Engineer: The target is a bacteriophage protein from Pseudomonadota, possibly a single domain of it.

Target sequence: MSEFDLNGITYRIGKLSVFDQWHLSRKVAPIIPTLIPVFVKLQKSGGGNPLSRDLTGMAELITPFAEGIANMDNESSEFILSKCLGVIQRKQGDSWAPIWSSRGSVCMFDDIDLGAMIQMCFRVIKESLGPFFKGMLSGQSTPQG

Starting minibinder sequence: SNLPHMSLAQKLLKITLAGIFFFEAAEYLRKEQGGPEIPEDELRRRSIALAAIYVKFVIRDAQ

Modelled complex:
């Protein structure tokens, strides 16, 4: 399990089950290729951090990605969220406590806000689906001469 | 009329996925173009912050 600190508190994460990774990948992987033109334009701009670029010119290019993830229904979103939070534990002294109650479908700690949940789910999903993102970004063809 | 609005779970997941996209795109372009390394924690925070702005801008909040 990976450990990380967030807002002065130590957490650790497990991995989504292979079954849960499959469900998430079916929702996410088809969206990434629609954003390849965004990468092509960013590559043409040259070096530097793409996160420092003019946001006005980027809005139209990210709309297909936003529209793609807008098709996630609430039931699927709640299912995925509960699976991601369900593999996270908070350090309490020398022991670890889950942050998510599967029985009540609730977060066990009142000081965990939306920003913290996003960072936690980011780590869980990236660890499980990072190869998908990298594979799609690096292209699809092998050189033939 | 009562139009369905985006749930907290939907907002959270959209920002998370967009953040991962920005993170991976930034790493890909840095490797391709030889930019300076950014510590992983810092890149994550920047990617999520940008994702929150874009999701708010592109996907209108119902409330």
């Amino acid at each position: 399990m990976s450990e990380f600190d967030l807002n002065g508190i130590t957490y650790r994460i497990g991995k989504l089950s292979v079954f849960d990774q499959w469900h998430l990948s079916r929702k996410v992987a088809p969206i990434i290729p629609t954003l390849i033109p965004v990468f092509v334009k960013l590559q043409k701009s040259g070096g530097g951090n793409p996160l420092s670029r003019d946001l006005t010119g980027m809005a139209e290019l990210i709309t297909p990605f936003a529209e793609g993830i807008a098709n996630m229904d609430n039931e699927s979103s709640e299912f995925i969220l509960s699976k991601c939070l369900g593999v996270i534990q908070r350090k309490q002294g020398d022991s670890w406590a889950p942050i998510w109650s599967s029985r009540g479908s609730v977060c066990m700690f009142d000081d965990i806000d939306l920003g913290a949940m996003i960072q936690m789910c980011f780590r869980v999903i990236k660890e499980s689906l990072g190869p998908f993102f990298k594979g799609m970004l690096s292209g699809q063809s092998t050189p033939q001469g | 009329s009562n139009l369905p609005h985006m749930s907290l779970a939907q907002k959270l997941l959209k920002i998370t996925l967009a953040g991962i996209f920005f993170f991976e795109a930034a790493e890909y372009l840095r490797k391709e173009q030889g930019g300076p390394e950014i510590p992983e924690d810092e890149l994550r925070r920047r990617s999520i912050a940008l994702a929150a702005i874009y999701v708010k801008f592109v996907i209108r909040d119902a409330q």

Analyst: All structures and binding effects here are computed predictions, with no experimental measurements behind them.

Engineer: What do the binder swaps G19M and F23Q do? G19 grazes target F122, and F23 rests against target F122 and K126.

Analyst: They are expected to reduce affinity greatly, so the starting design remains the incumbent. No reliable bound arrangement emerges. Methionine may not fit where glycine sits, and glutamine gives up an aromatic contact.

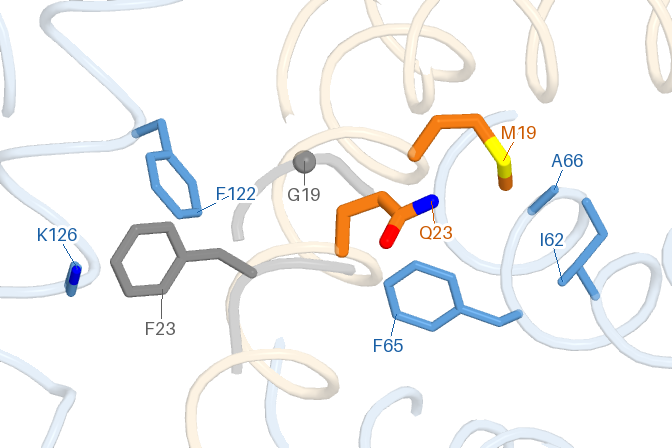
G19M and F23Q, with old side chains in gray, new ones in orange, and target residues including F65, F122 and K126 in blue. Only one of the repeated predictions is pictured each time, with dashes for its possible hydrogen bonds; the discussion ignores those that don't recur across predictions.

Engineer: What about A18L with D61R? A18, in the binder's first helix, touches target F65, while D61, in the second, has no lasting partner.

Analyst: This candidate is a better predicted binder and becomes the incumbent. L18 reaches target L35 and I62 as well as F65, and R61 forms a salt bridge with target E60. Fuller hydrophobic packing and complementary charge could both contribute.

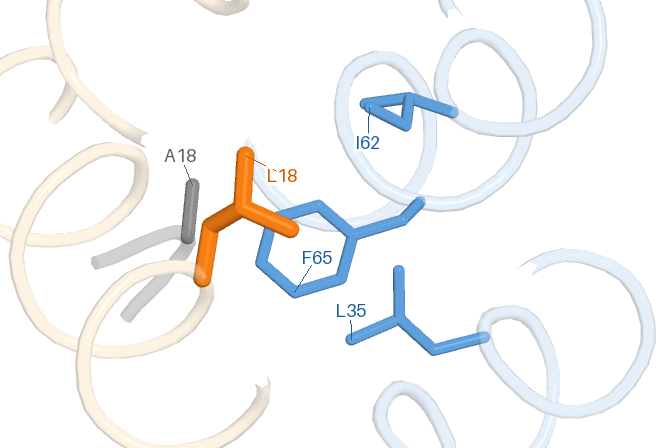
A18L beside target L35, I62 and F65.

Engineer: How do H5Q and I48N fare? Binder H5 is a loop residue without steady contacts, and I48, in the second helix, lies against target I118, Q119 and F122.

Analyst: The pair makes a far poorer predicted binder, which cannot be placed with confidence. The likelier cause is I48N, since burying a polar amide against a largely hydrophobic patch is costly.

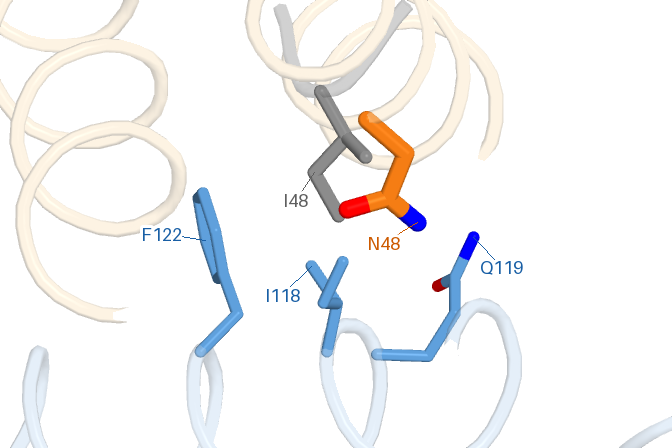
I48N overlaid on the incumbent's pose, near target I118, Q119 and F122.

Engineer: And L17S with I20F? Binder L17 touches target V28 and F65, and I20 sits among target F122, I125, K126 and F133.

Analyst: These swaps are expected to reduce affinity sharply. No convincing complex forms in the model. Serine removes nonpolar surface, and phenylalanine may be too bulky for the isoleucine's site, so either could be responsible.

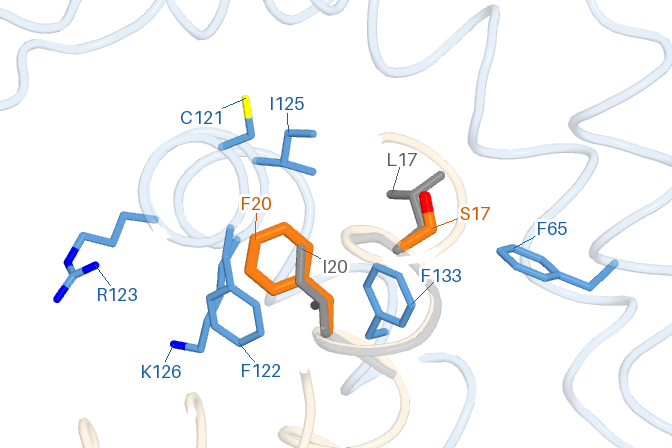
L17S and I20F overlaid on the incumbent's pose, near target F65, F122, I125 and F133.

Engineer: Take L18Y with R61D. Binder L18 contacts target L35, I62 and F65, while R61 pairs with target E60.

Analyst: That is a much poorer predicted binder. The pose shifts, Y18 meets target I69 instead, and the salt bridge disappears. Tyrosine's size and hydroxyl may suit the leucine's site badly, with the lost charge pair adding to the cost.

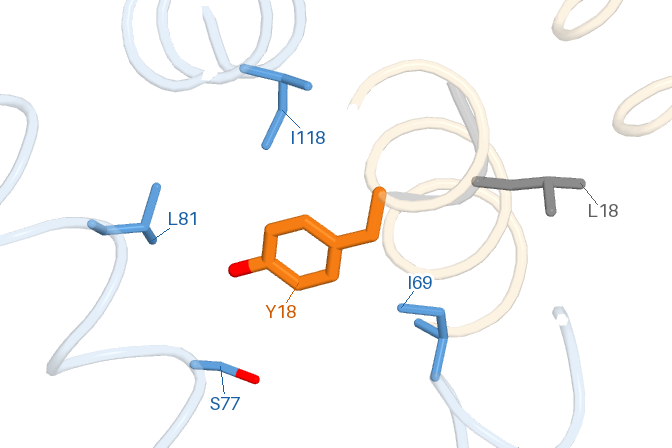
L18Y with the old binder overlaid on the new pose, near target I69, S77, L81 and I118.

Engineer: What happens with L17V and Y28L? Binder L17 meets target V28 and F65, and Y28 lies along target F39, L137, S138 and S141.

Analyst: Predicted affinity is about the same, so the incumbent stays. V17 keeps its partners and adds target F133, while L28 retains target F39 and L137. Preserving the hydrophobic contacts seems sufficient, even without the serines.

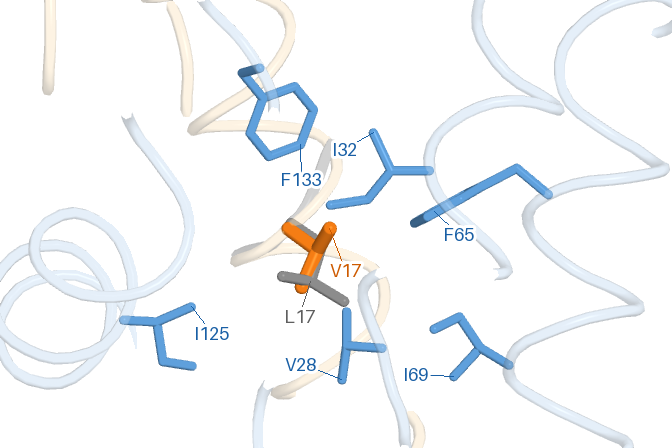
L17V among target V28, F65 and F133.

Engineer: How about K14R and L18K? Binder K14 touches target A66, I69 and A70, and L18 sits against target L35, I62 and F65.

Analyst: Together they are expected to reduce affinity heavily, and the binder's placement becomes uncertain. K14R preserves the charge, so suspicion falls mainly on L18K, which brings a charge into a nonpolar site.

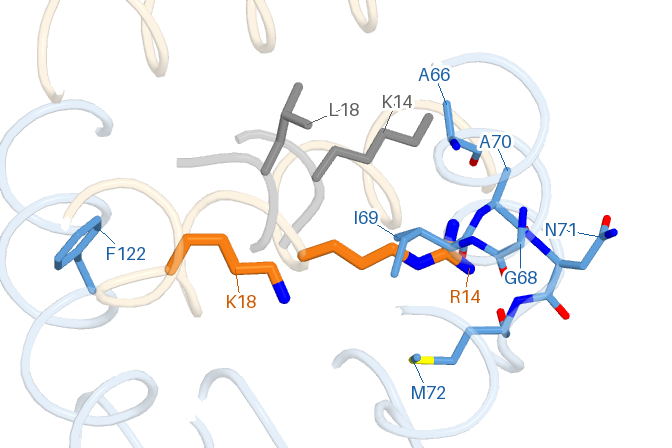
K14R and L18K overlaid on the incumbent's pose, near target A66, I69 and A70.

Engineer: Consider L13F with L18V. Binder L13 contacts target I69, M72, S77 and I80, and L18 contacts target L35, I62 and F65.

Analyst: The result is a far poorer predicted binder. F13 keeps target M72 and I80 but otherwise meets L24 and I125, while V18 reaches only target F65. Binder Q10 also loses its hydrogen bond to the backbone of target A70. The ring may disturb the local fit while valine underfills its site.

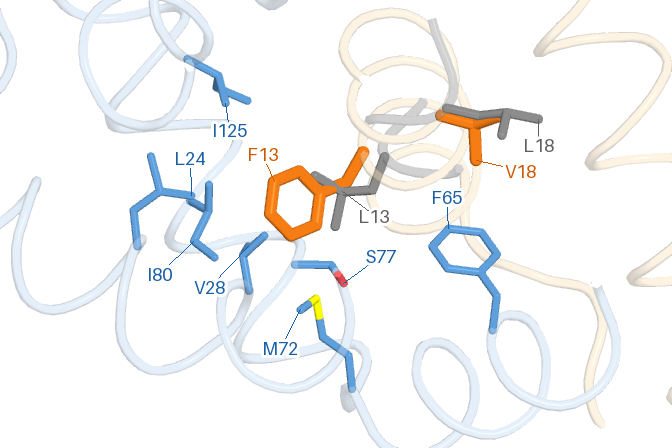
L13F and L18V with target L24, F65, M72, I80 and I125.

Engineer: What of L17Y and I20D? Binder L17 rests on target V28 and F65, and I20 on target F122, I125, K126 and F133.

Analyst: A large reduction in affinity is expected, with no dependable pose. Burying aspartate among hydrophobic residues probably costs more than target K126 could repay, and tyrosine may crowd position 17.

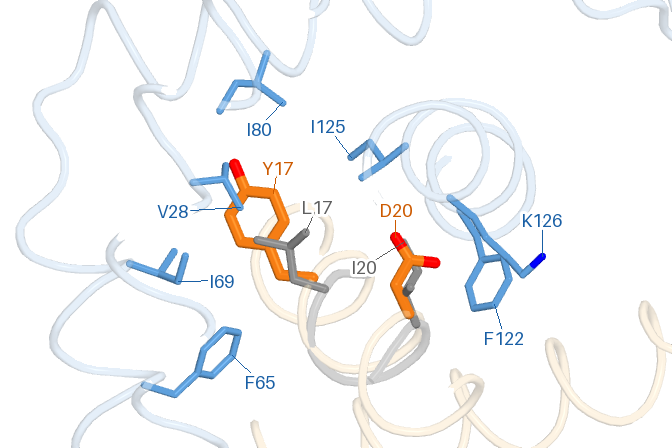
L17Y and I20D overlaid on the incumbent's pose, near target V28, F65, F122 and K126.

Engineer: And Q10V with K11M? Binder Q10 hydrogen-bonds to the target backbone at I69, A70 and M72, while K11 has no regular contact.

Analyst: This is a comparable predicted binder, and neither swap is kept. V10 loses the hydrogen bonds but lies against target I69 and A70, and M11 finds no steady partner. Nonpolar packing may offset the loss.

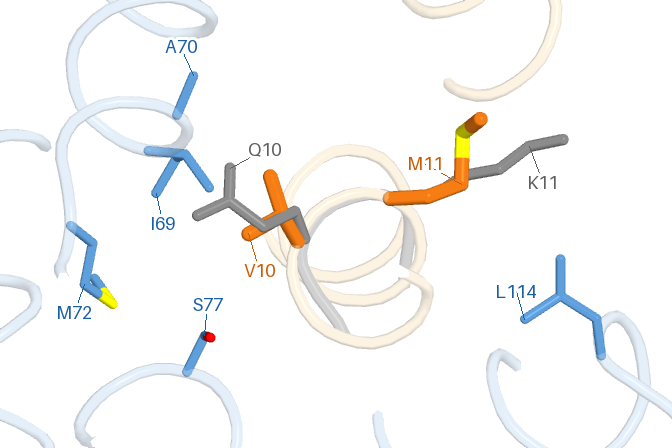
Q10V and K11M with target I69, A70 and M72.

Engineer: Where do A25W and R61N lead? Binder A25, in the first helix, sits against target F39, and R61 has its salt bridge with target E60.

Analyst: They yield a much poorer predicted binder, whose position on the target is unresolved. Tryptophan may be too large for the space beside target F39, and neutral asparagine cannot keep the charge pair.

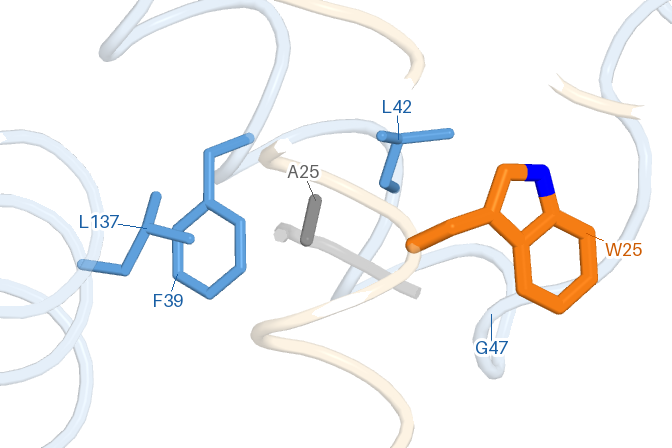
A25W overlaid on the incumbent's pose, near target F39, L42 and L137.

Engineer: What do H5E and F57Y bring? Binder H5 has no stable contact, and F57, in the second helix, touches target L55 and A59.

Analyst: Little change in affinity is expected, and the incumbent stands. Y57 keeps those contacts and adds a hydrogen bond to target T56, while E5 stays unengaged. The new bond may merely replace one with water.

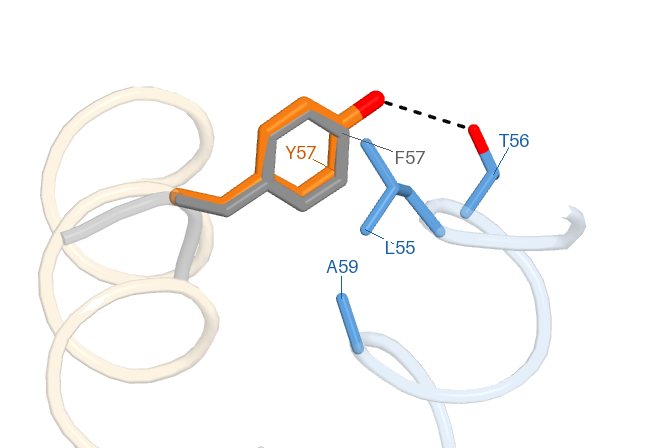
F57Y beside target L55, T56 and A59.

Engineer: How does Q10K with K14A compare? Binder Q10 bonds to the backbone of target I69, A70 and M72, and K14 leans on target A66, I69 and A70.

Analyst: The pair is expected to enhance affinity, making this candidate the incumbent. K10 hydrogen-bonds to target N74 and the backbone of A70 and M72, while A14 touches only target I69. Binder N2 gains contacts with target A70 and N71, and binder L3 with target A66. Alanine may make room for that loop, though its effect cannot be separated from the lysine's.

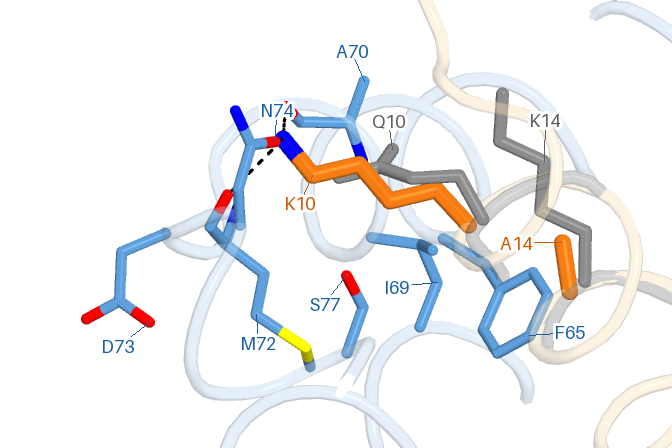
Q10K and K14A with target I69, A70, M72 and N74.

Engineer: What follows from K10I and F22V? Binder K10 touches target I69 and hydrogen-bonds to target A70, M72 and N74, while F22 meets target L42.

Analyst: Predicted affinity drops steeply, and no trustworthy pose remains. Isoleucine cannot make lysine's side-chain hydrogen bonds, but valine was tolerated there in the previous incumbent, so losing the ring at binder position 22 may matter too.

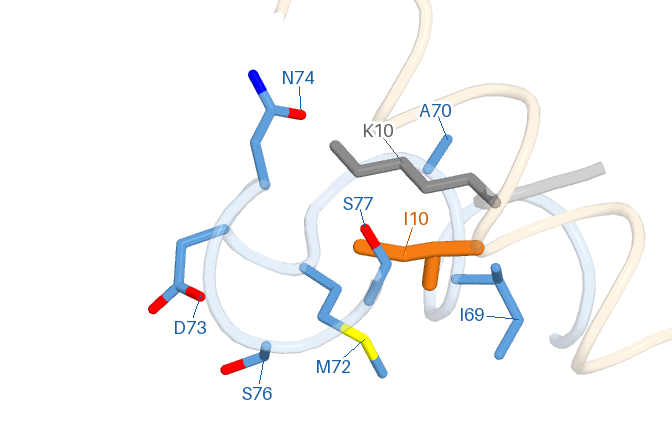
K10I overlaid on the incumbent's pose, near target I69, A70, M72 and N74.

Engineer: Take T16I with L17I. In the binder's first helix, T16 lies against target C121 and F122, and L17 against target V28 and F65.

Analyst: The candidate is a similar predicted binder and is not carried forward. I16 contacts target I118, C121 and I125, and I17 keeps the leucine's partners. Both sites appear to accept a branched aliphatic side chain.

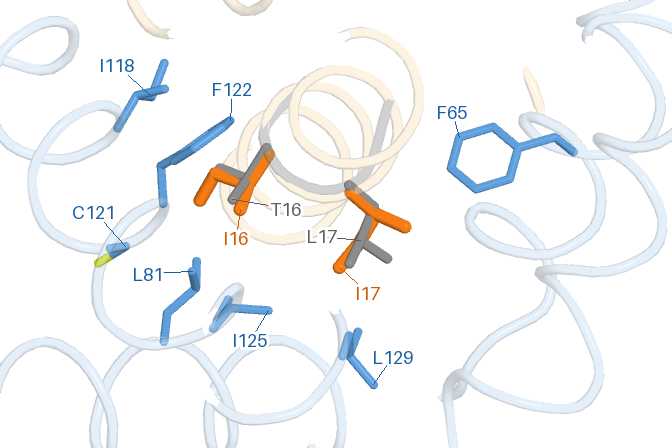
T16I and L17I with target F65, I118, C121, F122 and I125.

Engineer: How about Q33E and Y54L? Binder Q33, late in the first helix, brushes target G46. Y54, in the second, bonds to the backbone of target P50 and touches target L51, L55, M58, A59 and I62.

Analyst: Affinity is expected to stay roughly level, leaving the incumbent in place. E33 forms a salt bridge with target R53, while L54 retains only target M58 and I62. The charge pair, along with new packing by binder F22 and A26, may balance the loss.

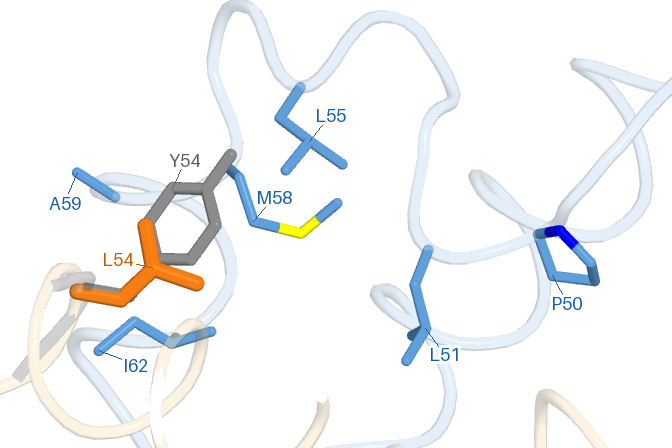
Y54L with target P50, L51, L55, M58, A59 and I62.

Engineer: And K10R with L50A? Binder K10 engages target I69, A70, M72 and N74, and L50, in the second helix, meets the target loop at P50 and L51.

Analyst: They make little difference to predicted affinity, so neither is kept. R10 preserves the backbone hydrogen bonds but loses target N74, which now bonds to binder S7. A50 still reaches both loop residues, suggesting that leucine's length is dispensable there.

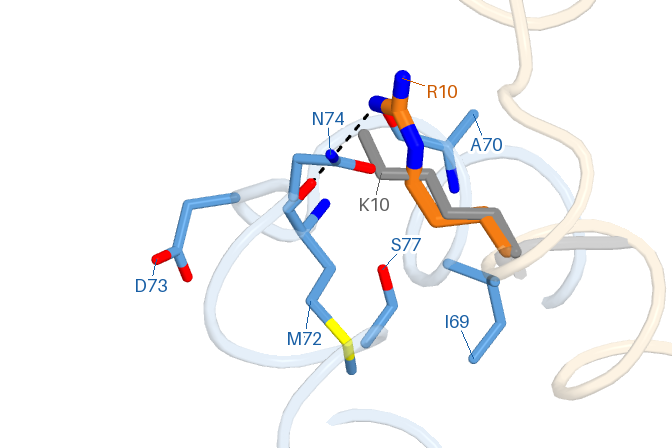
K10R beside target I69, A70, M72 and N74.

Engineer: What do L29W and L50V do? Binder L29 rests against target F39, L42 and Q43, and L50 against target P50 and L51.

Analyst: As a predicted binder, this candidate is about equal to the incumbent, which stays. W29 touches target Q43 and G47, and V50 keeps both partners. The tryptophan may find room by lying toward the target's loop.

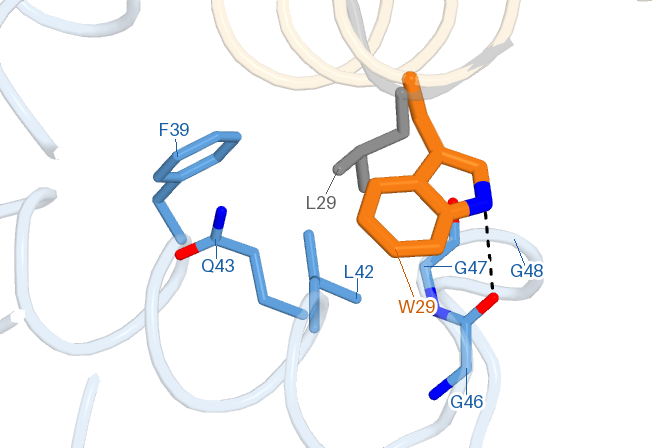
L29W with target F39, L42, Q43 and G47.

Engineer: Which design comes out best overall?

Analyst: The one carrying Q10K, K14A, A18L and D61R. It is a far better predicted binder than the start, with a confidently modelled interface.

Final sequence: SNLPHMSLAKKLLAITLLGIFFFEAAEYLRKEQGGPEIPEDELRRRSIALAAIYVKFVIRRAQ

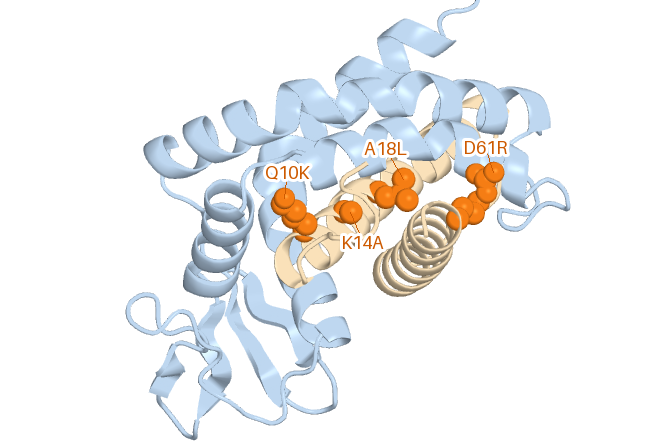
The whole final complex, with the target in pale blue, the binder in pale orange and the side chains that differ from the start as orange spheres.

Engineer: What does this target want from a binder?

Analyst: The predictions favor a hydrophobic face on the binder's first helix, with closely fitted side chains. That means leucine at 18 against target L35, I62 and F65, isoleucine at 20 against target F122, I125 and F133, and leucine, isoleucine or valine at 17. Binder L13, F21, F22 and F23 extend this face, and I48 supports it from the second helix. Around it, the favored combinations pair L18 with an arginine at 61 facing target E60, and a hydrogen-bonding lysine at 10 with alanine at 14. Binder positions 16, 28, 29, 50, 54 and 57 tolerate the nonpolar or aromatic alternatives tried.

Because the swaps come in pairs, blame for any one is an inference. Still, the predictions argue against polar or charged residues at binder positions 17, 18, 20 and 48, aromatic rings at 13, 17, 18 and 20, added bulk at 19 and 25, and removing the rings at 22 and 23.